Substitutions in a nanobody against a BON domain-containing protein

The target is a BON domain-containing protein from Betaproteobacteria, possibly a single domain of it: MKMQLHALPFDSQIRVLKAVDDQIITAKIQTALVQHESMQHAFIHVQTFAGGVELTGWVSKAAQKQLAVALAADIQGVSYVVNNLSVRG

The starting nanobody, numbered sequentially along its chain, is: QVQLVESGGGLVQAGGSLRLSCAASESISSFHGIGWFRQAPGPEREFVATIIIRNGIPYYRNSVKGRFTISRDNAKNTVYLQMNNMKPEDTAVYYCAAMRRKGSPDEEYYDYWGQGTQVTVSS

All structures and binding outcomes described here come from computation, not from laboratory measurement.

The first candidate makes Y109F in the starting nanobody, which serves as the template, the best design so far. Y109, in the binder's CDR3, rests against V69 on a target helix. Predicted binding is weaker, and the model cannot place the binder with confidence. Only a hydroxyl has been removed, and the contact with V69 does not explain why that matters.

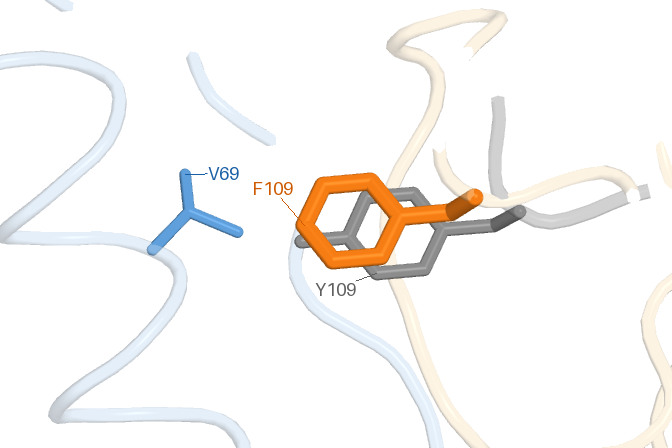
Y109F beside target V69, with the old side chain in gray, the new one in orange and target residues in blue. The close-ups each come from a single predicted structure, whose polar contacts are dashed; the text follows the consensus of the predictions, so the two can differ.

N55S+G103M changes two binder loops. N55 in CDR2 grazes target A50, while G103 in CDR3 forms a backbone hydrogen bond with V81 on a target strand. The pair is predicted to be harmful, and no reliable binding mode emerges. Glycine may allow a close approach that methionine obstructs, although N55S could also contribute.

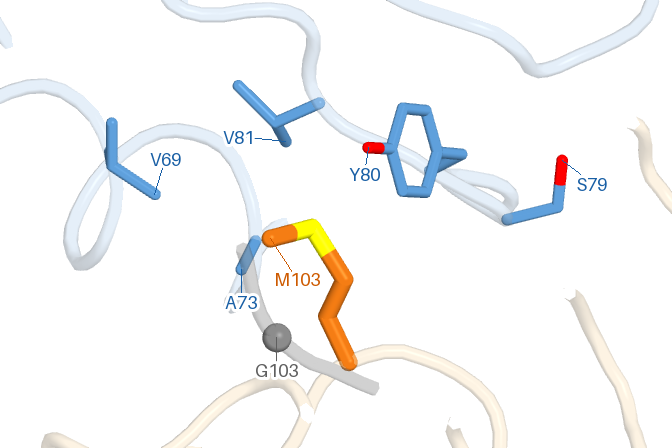
G103M with target V69, A73 and S79 to V81.

G103F+Y109V replaces both the glycine bonded to target V81 and the tyrosine lying on target V69. Predicted affinity is lower, with the binder's position left uncertain. A ring at 103 might crowd the paired backbones, and valine at 109 might be too short to reach the helix. Their effects cannot be separated.

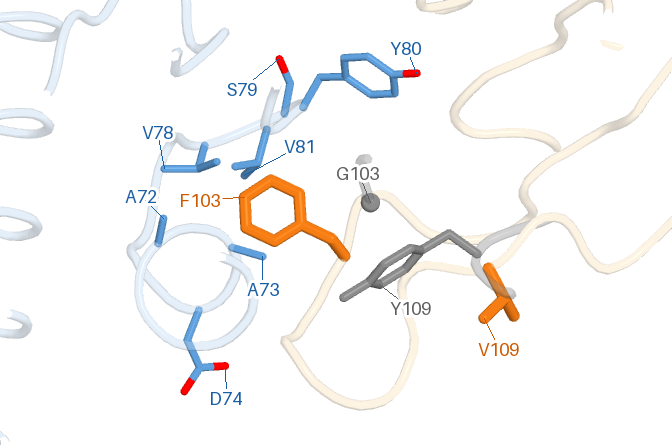
G103F+Y109V laid onto the template's pose, near target A72 to D74 and V78 to V81.

In T50F+S104M, the old CDR2 threonine touches target Y80 and the old CDR3 serine touches target V81. This candidate is predicted to impair binding, and it yields no trustworthy complex. Both substitutions put a large side chain where a small one meets the target, so crowding at either site is plausible.

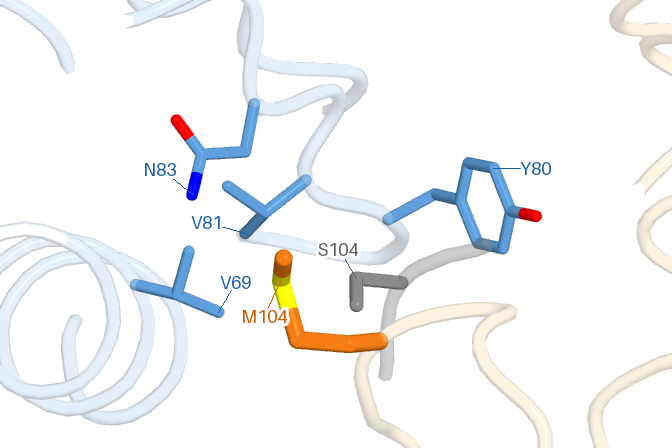
S104M laid onto the template's pose, with target V69, Y80, V81 and N83.

M99Q alters a CDR3 methionine that lies against target Y80. Predicted binding is weaker, and the model is unsure where the nanobody sits. Glutamine is similar in length but ends in a polar amide, which suggests that methionine's nonpolar character is useful here.

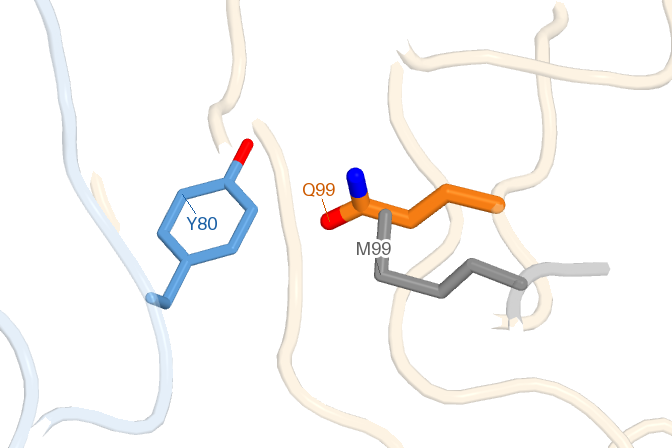
M99Q next to target Y80.

N55G+M99R removes the asparagine that brushes target A50, along with the same methionine on target Y80. The combination is predicted to be harmful and gives no dependable pose. A charged arginine may suit position 99 as poorly as glutamine does, though the extra flexibility of G55 could share the blame.

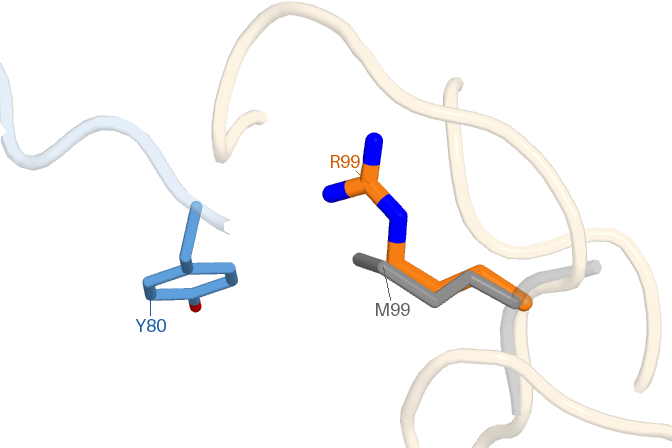
M99R laid onto the template's pose, beside target Y80.

S104A+P105L changes neighbors in CDR3, where S104 contacts target V81 and P105 contacts target Y80. Predicted binding is much stronger, and this candidate becomes the template. A104 touches both V69 and V81, while L105 stays against Y80 and adds a backbone hydrogen bond with V81. Binder Y59 gains contact with target V82, whereas binder T50 and M99 leave Y80 and binder K102 leaves target S79.

Proline has no backbone NH to donate, so replacing it may let CDR3 pair more fully with the target strand. Because the substitutions arrive together, neither can take sole credit.

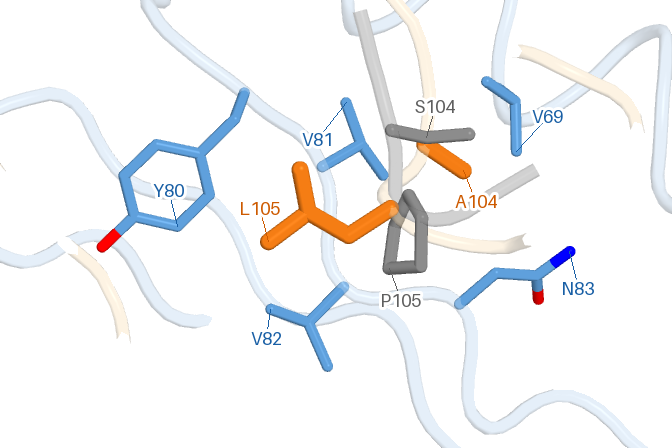
S104A+P105L with target V69 and Y80 to N83.

E108V replaces a CDR3 glutamate that only skims target Q66. Predicted affinity is far lower. V108 makes no persistent contact with the target, and losing so slight a touch hardly explains the drop. Glutamate may instead help hold the loop in shape, or simply suit an exposed position better than a nonpolar residue does.

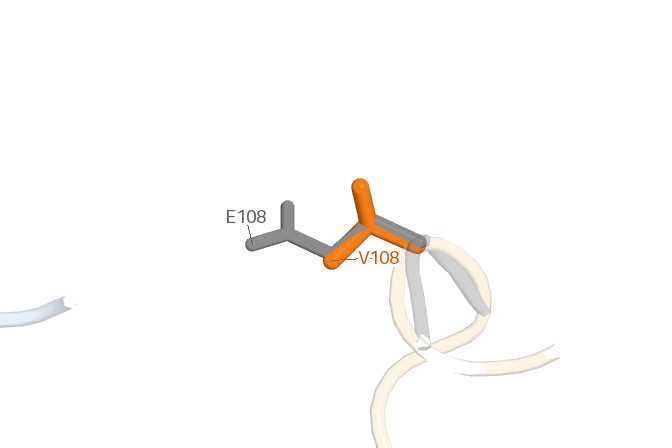
E108V, with the template laid onto the new pose and no target residue near enough to draw.

K102I+A104F acts on the middle of CDR3. K102 lies against target A73 and hydrogen-bonds to the backbone of A73, I75 and V78, while A104 touches target V69 and V81. The pair is predicted to impair binding severely, and no convincing pose is found. Isoleucine lacks the amino group with which lysine can engage backbone carbonyls, and phenylalanine may not fit between the valines. Either could be responsible.

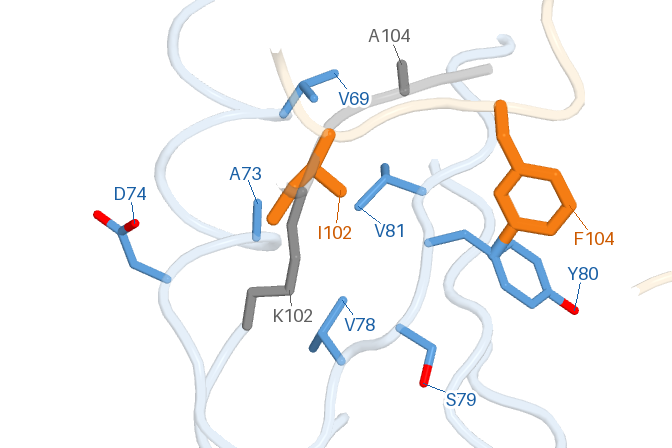
K102I+A104F among target V69, A73, D74 and V78 to V81.

Y59N shortens a CDR2 residue that rests on target Y80 and V82. Predicted binding is weaker. N59 still touches Y80 and even forms a hydrogen bond to it, but no longer reaches V82. The new bond apparently does not make up for the lost ring and its broader contact.

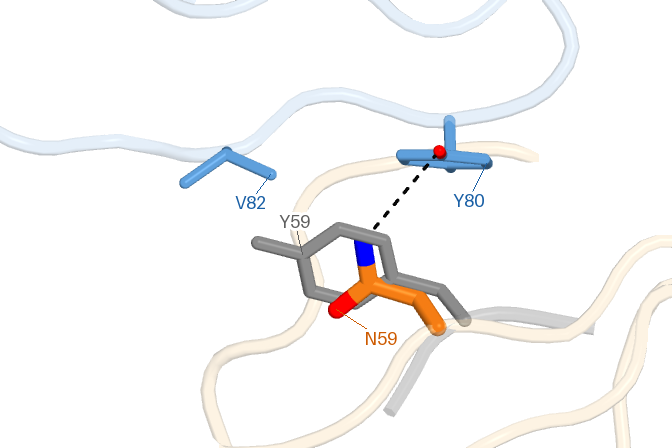
Y59N with target Y80 and V82.

Y59H+A104S revisits that tyrosine on target Y80 and V82, together with the alanine on target V69 and V81. This pairing is predicted to be helpful and is carried forward as the template. H59 keeps both contacts and adds a hydrogen bond to Y80, while the restored S104 touches the same valines as alanine did. Histidine may combine the polar bonding of asparagine with the flat surface of a ring, but the serine could equally account for the gain.

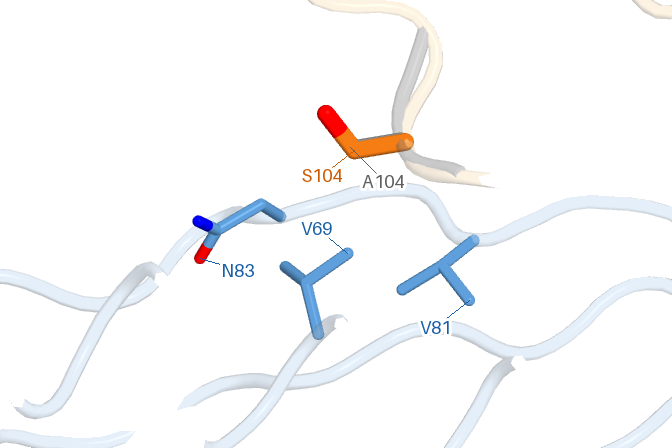
A104S with target V69, V81 and N83.

M99Q is now tried in this template, where M99 has no lasting contact with the target. Predicted affinity falls sharply. Q99 makes no stable contact either, and a hydrogen bond from binder N55 to target S79 disappears. Since glutamine is unfavorable whether or not the methionine touches Y80, M99 may work partly by supporting the binder's own loops.

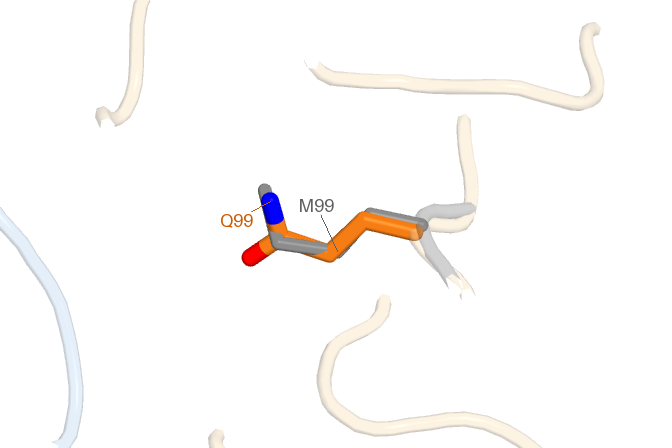
M99Q, with no target residue close enough to be shown.

L105N exchanges the leucine that lies on target Y80 and pairs with the backbone of V81. Predicted binding is stronger, making this the new template. N105 keeps the V81 pairing and hydrogen-bonds to Y80 through its own backbone. It also contacts target V82 and N83 and forms a hydrogen bond to the N83 backbone.

Elsewhere in the binder, framework F47 and CDR2 T50 settle against Y80, with T50 hydrogen-bonding to it. The bonds from N55 to target S79 and from H59 to Y80 are lost, as is the packing of K102 on target A73. The likely advantage is that an amide can satisfy polar groups along the strand, which a leucine side chain cannot do.

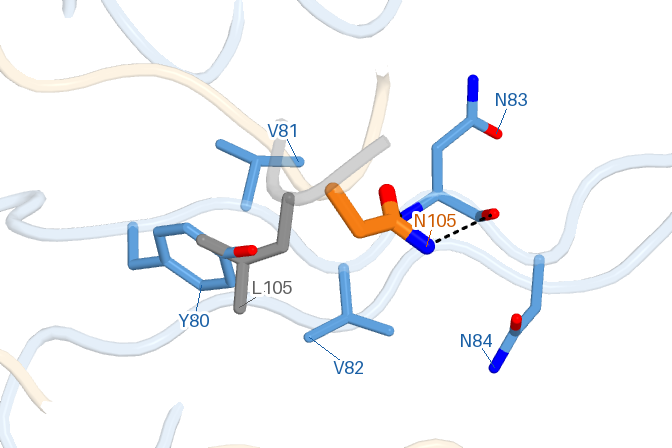
L105N along target Y80 to N84.

N55L+S104A changes an asparagine that now makes no consistent target contact and the serine touching target V69 and V81. The result is predicted to be very harmful. L55 only grazes target S79, while A104 trades its side-chain contacts for a backbone bond with V81 and contact with V82. Binder K102 also pairs with V81 and touches S79, and binder I57 meets Y80. Meanwhile, binder H32 loses its packing on S79, F47 leaves Y80, and T50 loses its bond to Y80.

CDR3 appears to have slipped along the strand. Alanine at 104 was compatible with an earlier predicted gain, so the cause may be L55 or the changed surroundings of A104.

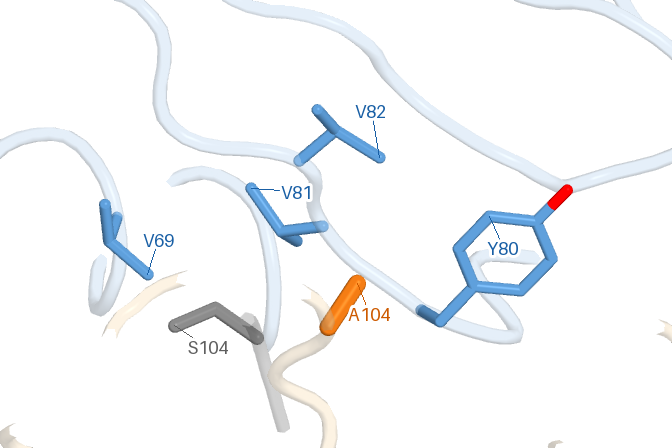
S104A with target V69 and Y80 to V82.

I57M replaces a CDR2 isoleucine in faint contact with target A50. The substitution is predicted to be harmless but brings no clear benefit, so the template keeps I57. M57 rests against target F49, a peripheral contact that seems to add little.

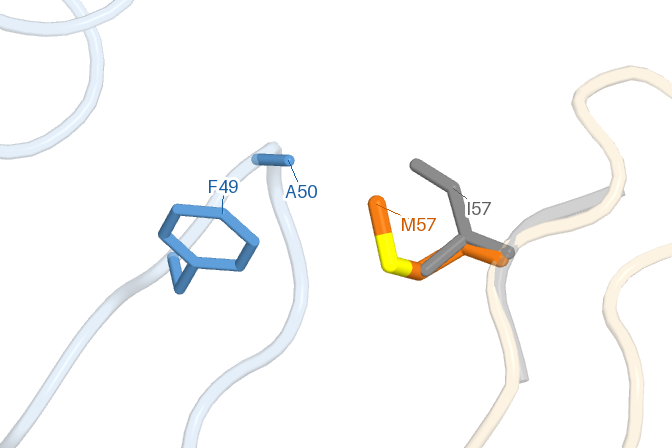
I57M near target F49 and A50.

H32S+G103R involves CDR1 and CDR3. H32 lies on target S79 and hydrogen-bonds to its backbone, and G103 pairs with target V81. Predicted affinity is much lower, and the binder's placement becomes unreliable. Serine may be too short to reach S79, while arginine may crowd the strand as other large residues at 103 seem to do. Neither is tested alone.

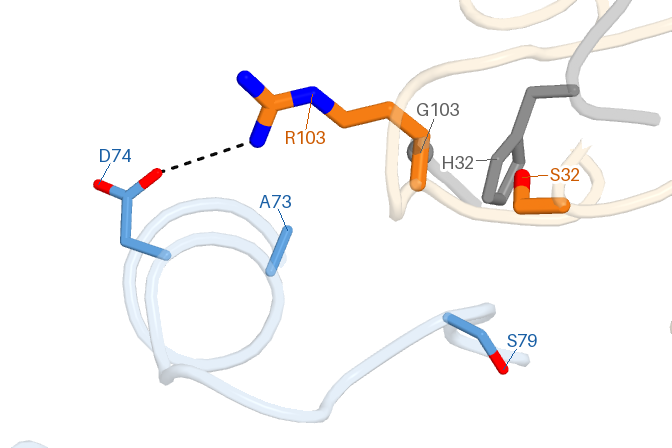
H32S+G103R with target A73, D74 and S79.

S104F+Y109F changes the serine against target V69 and V81 and the tyrosine against V69. This candidate is predicted to impair binding greatly, with no well-defined complex. Y109F was already unfavorable alone in the starting design, and a ring at 104 may add crowding.

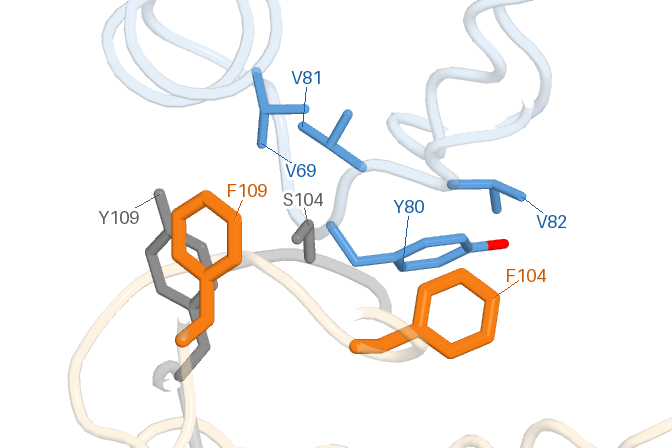
S104F+Y109F with target V69 and Y80 to V82.

The best design overall is the template produced by L105N. It differs from the start by Y59H+P105N, since position 104 has returned to serine. Its predicted binding is far stronger than that of the starting nanobody, and its interface is modelled with confidence. Its sequence is: QVQLVESGGGLVQAGGSLRLSCAASESISSFHGIGWFRQAPGPEREFVATIIIRNGIPHYRNSVKGRFTISRDNAKNTVYLQMNNMKPEDTAVYYCAAMRRKGSNDEEYYDYWGQGTQVTVSS

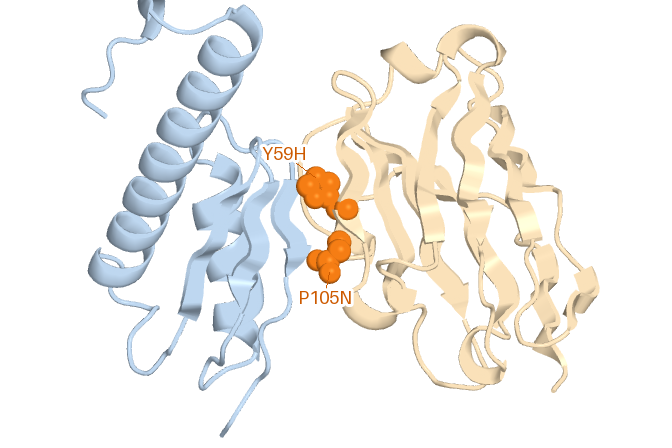
The final complex, with the target in pale blue, the binder in pale orange and the side chains that differ from the start as orange spheres.

For this target, the predictions favor a CDR3 that runs closely along the strand from Y80 to N83. Binder G103 and N105 pair with the backbone of V81, and asparagine is preferred to leucine at 105, probably because it also bonds to N83. Between them, a small residue at 104 fits against target V69 and V81. Binder K102 offers its amino group to the backbone of target A73 and V78, Y109 covers V69, and H32 holds S79.

Target Y80 is the other focus, surrounded in the final model by binder F47, T50, I52, H59, M99 and Y110, with hydrogen bonds from T50 and Y110. A ring at 59 that also reaches target V82 is favored over asparagine.

The predictions argue against glutamine at 99, valine at 108 and phenylalanine at 109, even though these changes look mild or lie outside the main contacts. Bulky residues at 103 or 104 and the loss of K102 or H32 also look best avoided, although that evidence comes only from paired substitutions.